Side-chain swaps in an antibody Fv against a bacterial DUF4258 protein

The target was a bacterial DUF4258 domain-containing protein: MRWILGWKWTDHVISQMKERNIQENLIELTLDNPDEIAVGNRERKIYQKKFEDKLLRVIVDGDKIITAYFTKKISKYLSKGESK

The starting antibody Fv was: VH: QVQLQQSDAELVKPGASVKISCKASGYNITDTIMHWAKQKPEQGLEWIGYIFQEYGITKYNEKFKGKATLTADKSSSTAYMQLNSLTSEDSAVYFCKRNSPDHWGQGTTLTVSS VL: DIQMTQSPASLSVSVGETVTITCRASENIGYRLAWYQQKQGKSPQLLVYAADNLADGVPSRFSGSGSGTQYSLKINSLQSEDFGSYYCQHYRKSPHTFGGGTRLEIK

Co-folded model of the target and the binder:
């Protein structure tokens, strides 16, 4: 487990982000300036930010990044997306 | 090699506007996050905000909303900071800074004098 | 906003001494802290990121430590090129606030 940008990253998560072609900068922006924060399973926080037509979801537990992924299902996860 | 070349020092009157440039060589400035900071001799450093032009994202320190506007141009690989309604409190050195890997421009001195 | 209280504001020391500079955050910043060195008339240069990771090319006499709200930069066996100003900065959330700085001068 390593500290990258002040967050704990496992080797699995680092490899997973590389496979998914998710830039470190996008994760940083999402953690710094999310559009919405949700609470998921096991009370983990989910930082969410739109990038063009996709939503980046970053799942964290304390200071540890659990996983991150893009989805096109923006209205499913953002309350403001449905009201507009 | 990476370089961030900022525009020359400015001497301007109160009430004017100024546009400070930060030209990247060795990479394209719009592909990464660019920060801006203000430094006054007695006050140290202040973070102004950042821009990630690729995704049309800006973030401002609330203290600088309305004062600073961050833009960038892909074709010239240049970031810009416009400062409006200048007062003597805006006299400072202004830096651009690439988010990662860390790299700073040389600074642009702004003097606002009546 | 998270305030960073940096101390001391200035320090006069001799070459070969060990120096510790501290920053206190007004709330938990979770290791999201950087240290910068700035020499007179120059731009800041990154020394430490994520509280305790040395930036590339930084001599091993520099070290960062801390957690939560309390962080330190230590310079062992100070060299003549280490004189200048030092700043901490958190990047836990916007705005990314700097400490007030520490001027390190030769005694």
């Amino acid at each position: 487990m390593r500290w990258i940008l002040g967050w704990k990253w496992t080797d699995h998560v680092i490899s997973q982000m590389k496979e998914r072609n998710i830039q470190e900068n996008l994760i940083e922006l999402t953690l710094d300036n999310p559009d919405e924060i949700a609470v998921g399973n096991r009370e983990r926080k989910i930082y969410q930010k739109k990038f063009e037509d996709k939503l980046l979801r970053v799942i964290v537990d304390g200071d540890k990044i659990i996983t991150a992924y893009f989805t096109k299902k923006i209205s499913k996860y953002l309350s403001k997306g449905e009201s507009k | 090699q990476v370089q961030l070349q900022q525009s020359d020092a400015e001497l301007v009157k109160p009430g004017a506007s100024v546009k400070i440039s930060c030209k990247a060589s060795g990479y394209n400035i719009t592909d990464t996050i660019m920060h801006w900071a203000k430094q006054k001799p007695e006050q140290g450093l202040e973070w102004i905000g950042y821009i990630f032009q690729e995704y049309g994202i800006t973030k401002y320190n609330e203290k600088f909303k309305g004062k600073a506007t961050l833009t960038a141009d892909k074709s010239s690989s240049t970031a810009y900071m416009q400062l409006n309604s200048l007062t003597s409190e805006d006299s400072a050195v202004y830096f651009c800074k690439r988010n990662s890997p860390d790299h700073w421009g040389q600074g642009t001195t702004l003097t606002v004098s009546s | 906003d998270i305030q960073m209280t940096q101390s001391p504001a200035s320090l006069s020391v001799s070459v070969g001494e060990t120096v510790t500079i501290t920053c206190r955050a007004s709330e938990n910043i979770g290791y999201r802290l950087a240290w910068y060195q700035q020499k007179q008339g120059k731009s800041p240069q990154l020394l430490v990121y994520a509280a305790d990771n040395l930036a590339d090319g930084v001599p091993s006499r520099f070290s960062g430590s801390g957690s939560g709200t309390q962080y330190s930069l230590k310079i062992n066996s100070l060299q003549s090129e280490d004189f200048g100003s030092y700043y901490c900065q958190h990047y836990r959330k916007s705005p990314h606030t700097f400490g007030g700085g520490t001027r390190l001068e030769i005694k």

Numbering is sequential along each chain. All structures and changes in binding described here are predictions, not measurements.

The site spanned a helix and neighbouring strands and loops. On the helix, target Leu26 and Leu29 offered a hydrophobic surface to VH Ile33, Tyr50, Phe52 and Tyr55. Target Asn25 and Glu28 hydrogen-bonded to VH Asn99, and target Asp32 to VH Tyr50, VL Ser94 and VL His96. VL also covered target Trp3 to Trp7 and reached target Asp63. Each trial was built on the baseline, the best design so far.

The first trial, VL Gly30Ala, was predicted to be neutral. Glycine in this CDR-L1 position grazed target Trp3, Gly6 and Asp63, and alanine grazed only Gly6 and Asp63. The methyl group apparently fitted without adding anything useful, and the baseline stayed.

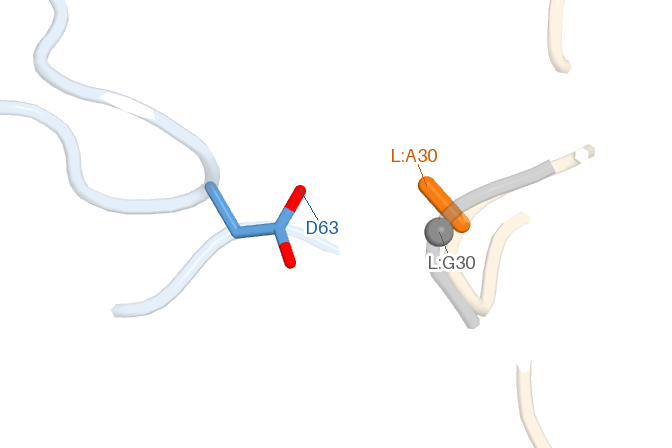
VL Gly30Ala near target Asp63, with the old residue in gray, the new in orange and target residues in blue. Dashes in these pictures mark polar contacts in a single prediction; the text counts only contacts that most of the models share.

Combining VH Lys59Ser and Asn99Ser with VL Gly30Asp and Tyr31Glu ranked far lower. The variant could not be reliably placed on the target, so its contacts were unknown. The swaps shortened the VH partners of target Asn33, Asn25 and Glu28, removed a ring from target Trp3 and added acids near target Asp63. Any of these could have hurt.

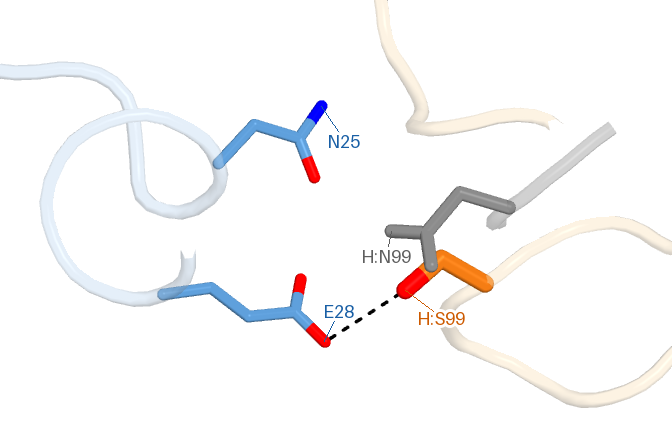
VH Asn99Ser with target Asn25 and Glu28.

VH Thr32Asp gave a large predicted gain. The CDR-H1 threonine had only brushed target Asn25, whereas aspartate hydrogen-bonded to it, and VH Tyr50 now also packed against target Asp32. A carboxylate is a good acceptor for an asparagine amide, which plausibly explains the gain. This became the baseline.

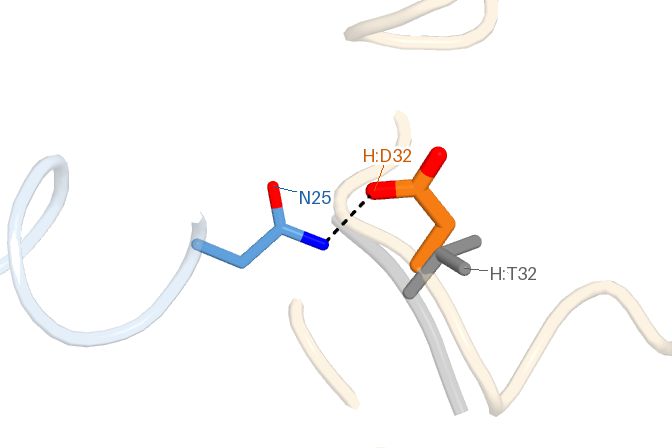
VH Thr32Asp with target Asn25.

VH Asp31Tyr with VL Tyr31Phe and Arg32Tyr underperformed badly in silico. No dependable pose emerged. VL Arg32 had lain against target Gly6 and Trp7, bonded to the Gly6 backbone and formed a salt bridge with target Asp63. Tyrosine cannot supply that charge, although the other swaps may have contributed.

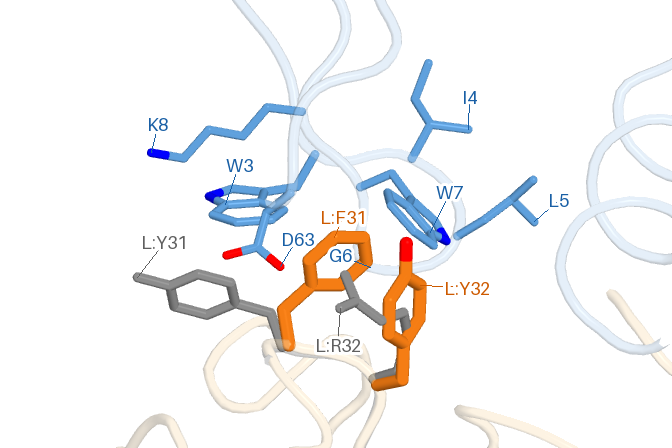
VL Arg32Tyr and Tyr31Phe, laid onto the baseline pose, with target Trp3 to Lys8 and Asp63.

The next trial joined VH Asp32Glu and Phe52Ile to VL Asn53Phe, and ranked far worse. Its binding mode was uncertain too. It lengthened the acid bonded to target Asn25 and removed the CDR-H2 ring lying across target Asn25, Leu26 and Leu29, either of which might have spoiled the fit to the helix.

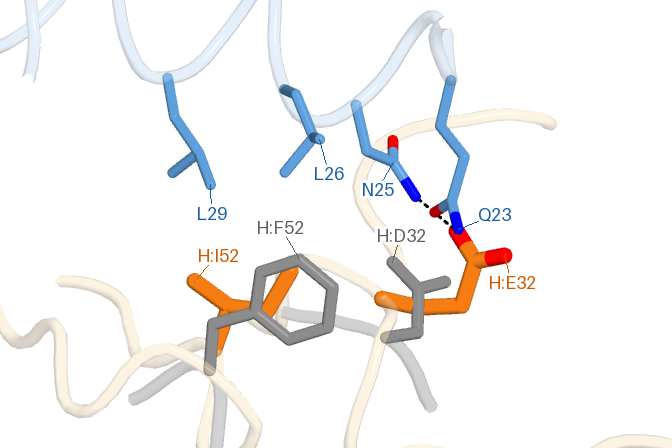
VH Phe52Ile and Asp32Glu with target Gln23, Asn25, Leu26 and Leu29.

VL Tyr31Arg, Arg32Gln and Asn53His together were predicted to be deleterious. VL Arg31 and His53 both packed against target Trp3, and VL Gln32 stayed on target Gly6 and Trp7 while bonding to the target Leu5 backbone. However, neither position 31 nor 32 still engaged target Asp63, a likely cost. The baseline was kept.

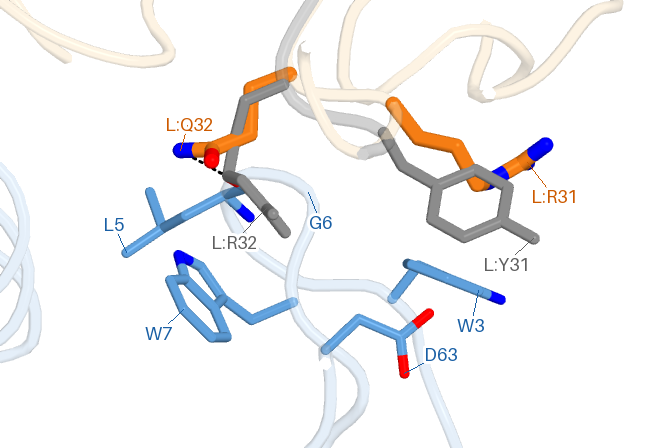
VL Arg32Gln and Tyr31Arg with target Trp3, Leu5, Gly6, Trp7 and Asp63.

A large predicted loss followed from VH Phe52Tyr with VL Arg32Phe, Asn53Gly and Ser94Gly. The complex could not be modelled with confidence. VL Phe32 and Gly94 lacked the polar side chains that had engaged target Asp63 and Asp32, respectively, which offers a possible explanation.

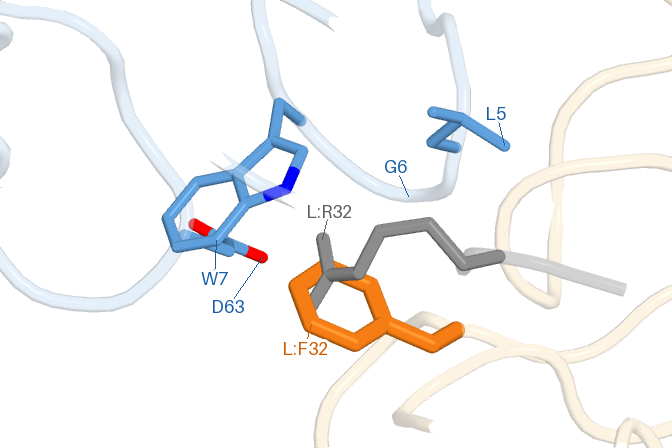
VL Arg32Phe with target Leu5, Gly6, Trp7 and Asp63.

VH Asp31Gly with VL Tyr91Thr and Lys93Arg ranked higher. VH position 31 remained at the fringe of target Asn25, and VL position 93 at the fringe of target Asp32. In CDR-L3, VL Thr91 made less contact with target Leu5 than tyrosine had, while VL Ala50 newly packed against target Trp3. These contacts did not clearly explain the result. All three swaps entered the baseline.

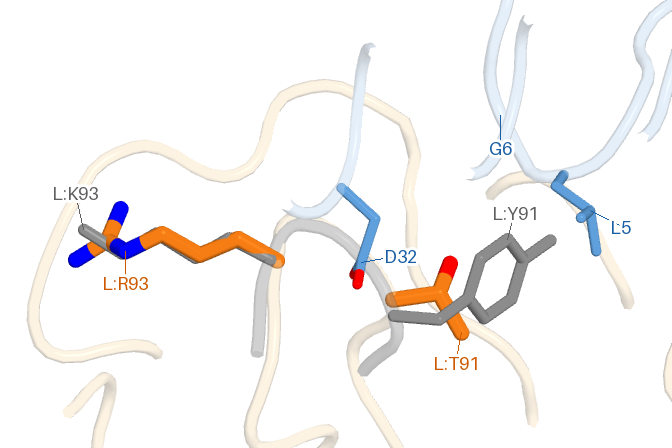
VL Tyr91Thr and Lys93Arg with target Leu5, Gly6 and Asp32.

VH Tyr55Phe, VL Gly30Met and VL Arg32Ser, made together, were predicted to be strongly deleterious. VH Phe55 preserved the packing on target Leu26, Phe51 and Glu52, and VL Met30 lay against target Asp63. VL Ser32 bonded to the target backbone at Leu5 and Gly6 but reached neither Trp7 nor Asp63. The bond from VL Arg92 to target Tyr47 also disappeared, as did that from the VL Ser94 backbone to target Asp32, suggesting a wider loosening of VL.

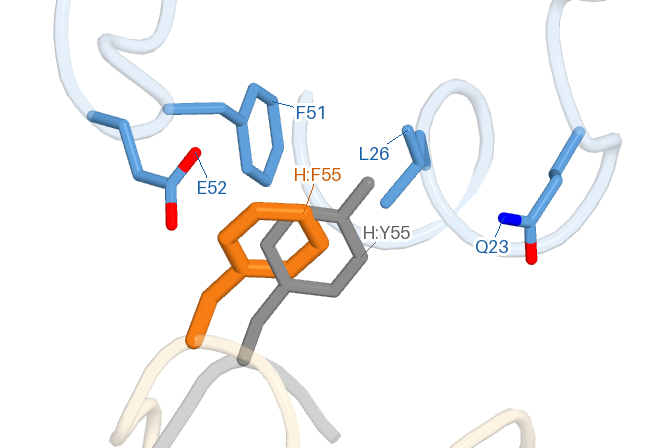
VH Tyr55Phe with target Gln23, Leu26, Phe51 and Glu52.

The trial of VH Glu54Ser, Tyr55Trp and Asn99Val with VL Tyr49Trp ranked much lower. VH Trp55 kept the same partners as tyrosine, VL Trp49 packed against target Trp3, and VH Ser54 lost a faint contact with target Gln23. In CDR-H3, valine could not keep the VH Asn99 hydrogen bond to target Glu28, perhaps the main cost.

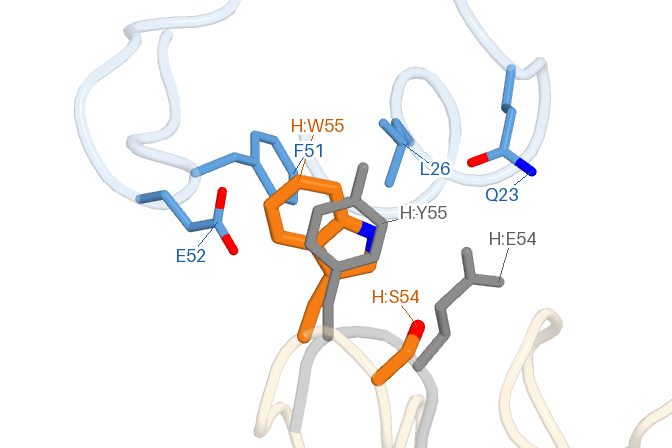
VH Tyr55Trp and Glu54Ser with target Gln23, Leu26, Phe51 and Glu52.

On its own, VL Gly30Glu produced a large predicted loss. Glycine had sat close to target Asp63, whereas glutamate only skimmed target Gly6. VL Arg32 lost its salt bridge and backbone bond, and VL Arg92 its bond to target Tyr47. Since alanine had been tolerated, repulsion from target Asp63 or greater bulk probably disturbed the loop.

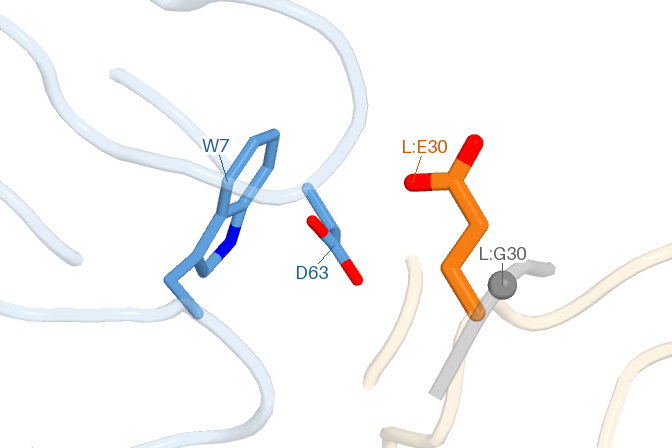
VL Gly30Glu with target Trp7 and Asp63.

VH Tyr50Phe with VL Tyr31Val and Arg92Phe also ranked far worse. VH Phe50 still covered target Leu29 but had no hydroxyl for target Asp32. VL Val31 retained target Trp3 but not Asp63, and VL Phe92 gave up the bond to target Tyr47. Losing polar partners probably hurt, though no single swap could be blamed.

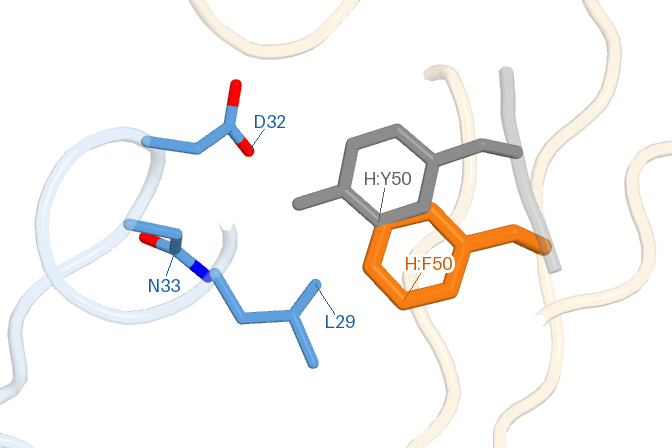
VH Tyr50Phe with target Leu29, Asp32 and Asn33.

VL Gly30Ala, Tyr31Leu and Arg32Ser underperformed by a wide margin in silico. VL Leu31 held target Trp3 but left Asp63, VL Ser32 only grazed target Leu5 and Gly6, and VL Arg92 again lost target Tyr47. Alanine alone had been neutral earlier, which pointed to the other two swaps.

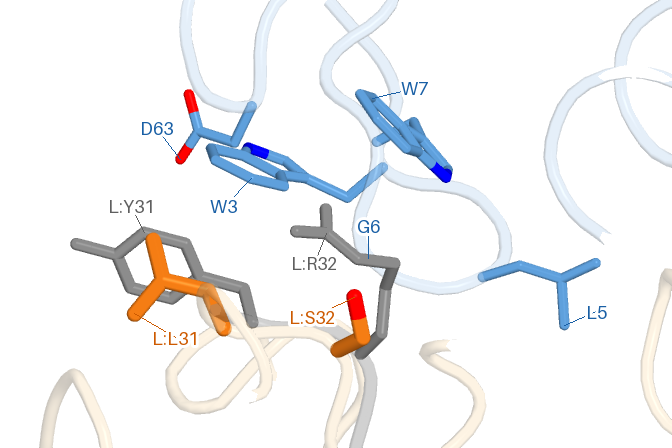
VL Arg32Ser and Tyr31Leu with target Trp3, Leu5, Gly6, Trp7 and Asp63.

VL Ser94Phe was predicted to be strongly deleterious. The CDR-L3 serine had hydrogen-bonded to target Asp32 through its hydroxyl and backbone. Phenylalanine made only glancing contact, and VH Tyr50 lost its hold on the same aspartate. A bulky nonpolar ring seemingly disrupted the whole polar cluster.

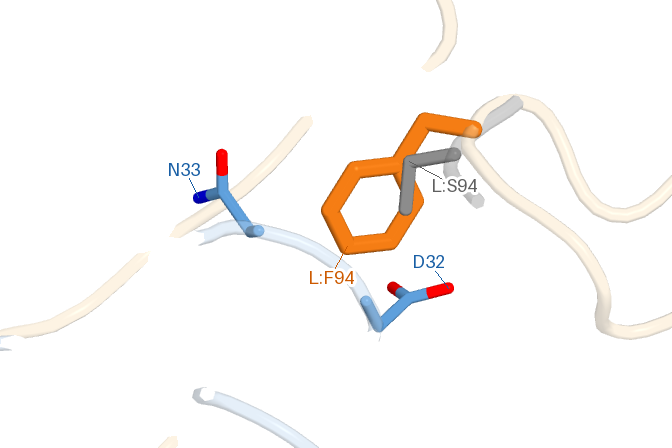
VL Ser94Phe with target Asp32 and Asn33.

VH Tyr55Val and Pro101Phe with VL Arg32His and Asp52Ser outperformed the baseline in silico. VL His32 replaced the salt bridge to target Asp63 with a hydrogen bond, kept the packing on target Gly6 and Trp7, and bonded to the target Leu5 backbone. VH Val55 retained only target Leu26, while VH Phe101 and VL Ser52 made no stable target contact. New hydrogen bonds linked VH Glu54 to target Gln23 and the VL Tyr31 backbone to target Asp63. Credit could not be divided, and all four swaps were carried forward.

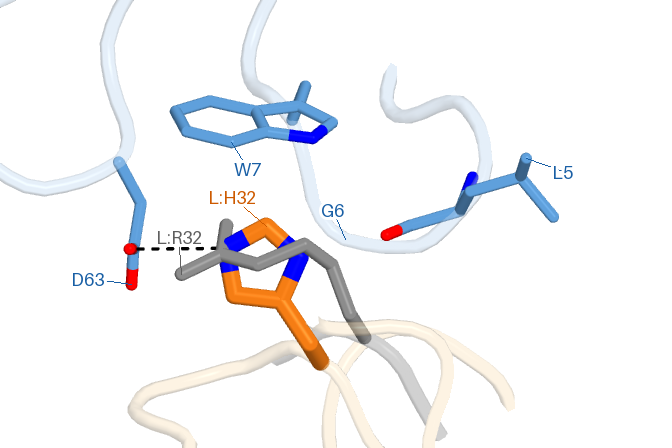
VL Arg32His with target Leu5, Gly6, Trp7 and Asp63.

VH Gly31Asp, restoring the original residue, ranked about level with the baseline. Its backbone bonded to target Asn25, which glycine had only brushed, but VL Tyr31 and Ala50 lost their packing on target Trp3. These changes may have cancelled out, and glycine stayed.

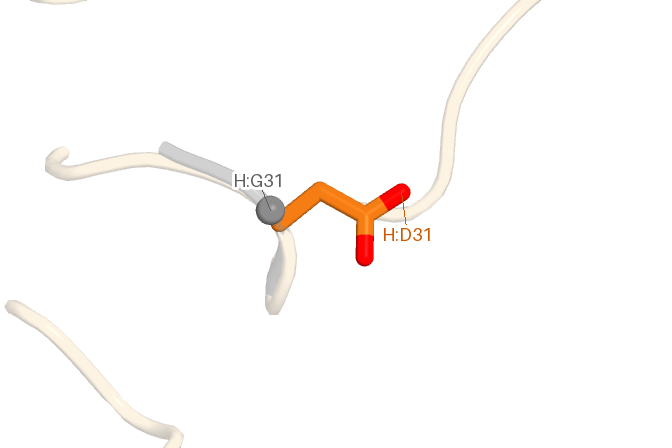
VH Gly31Asp, with no target residue close enough to be drawn.

The best design overall carried VH Asp31Gly, Thr32Asp, Tyr55Val and Pro101Phe, with VL Arg32His, Asp52Ser, Tyr91Thr and Lys93Arg. It ranked far higher than the start and had a confidently predicted interface.

Its sequence was: VH: QVQLQQSDAELVKPGASVKISCKASGYNITGDIMHWAKQKPEQGLEWIGYIFQEVGITKYNEKFKGKATLTADKSSSTAYMQLNSLTSEDSAVYFCKRNSFDHWGQGTTLTVSS VL: DIQMTQSPASLSVSVGETVTITCRASENIGYHLAWYQQKQGKSPQLLVYAASNLADGVPSRFSGSGSGTQYSLKINSLQSEDFGSYYCQHTRRSPHTFGGGTRLEIK

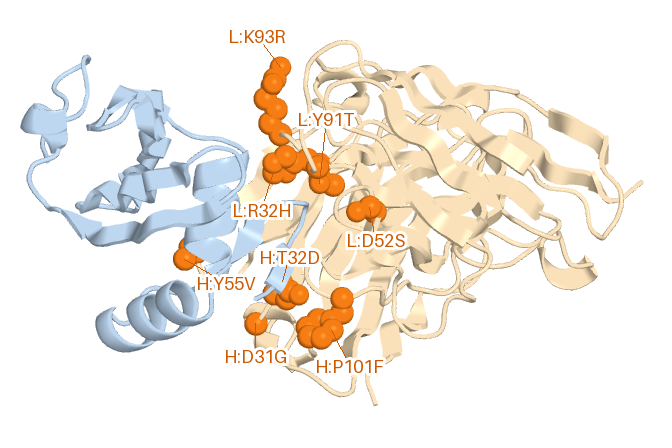
The final complex, with the target in pale blue, the binder in pale orange and side chains that differ from the start as orange spheres.

Against this target, the predictions favored hydrophobic cover for Leu26 and Leu29, supplied by VH Ile33, Tyr50, Phe52, Val55 and Ile57, surrounded by well-placed polar partners. The clearest single gain was an acceptor for target Asn25, VH Asp32, despite the like charge of target Glu28 nearby. Target Glu28 was served by VH Asn99, and target Asp32 by the hydrogen-bond donors VH Tyr50, VL Ser94 and VL His96.

Across the rest of the site, the predictions favored keeping VL Tyr31 against target Trp3 and Asp63, and VL Arg92 within reach of target Tyr47. VL position 32 fared best as arginine or histidine, which could both pack on target Gly6 and Trp7 and bond to Asp63, although it was only ever changed alongside other positions. VL position 30 suited glycine or alanine. The changes to avoid were an acid there beside target Asp63, a bulky ring at VL position 94 and, less certainly, nonpolar replacements for the residues bonded to the target's carboxylates.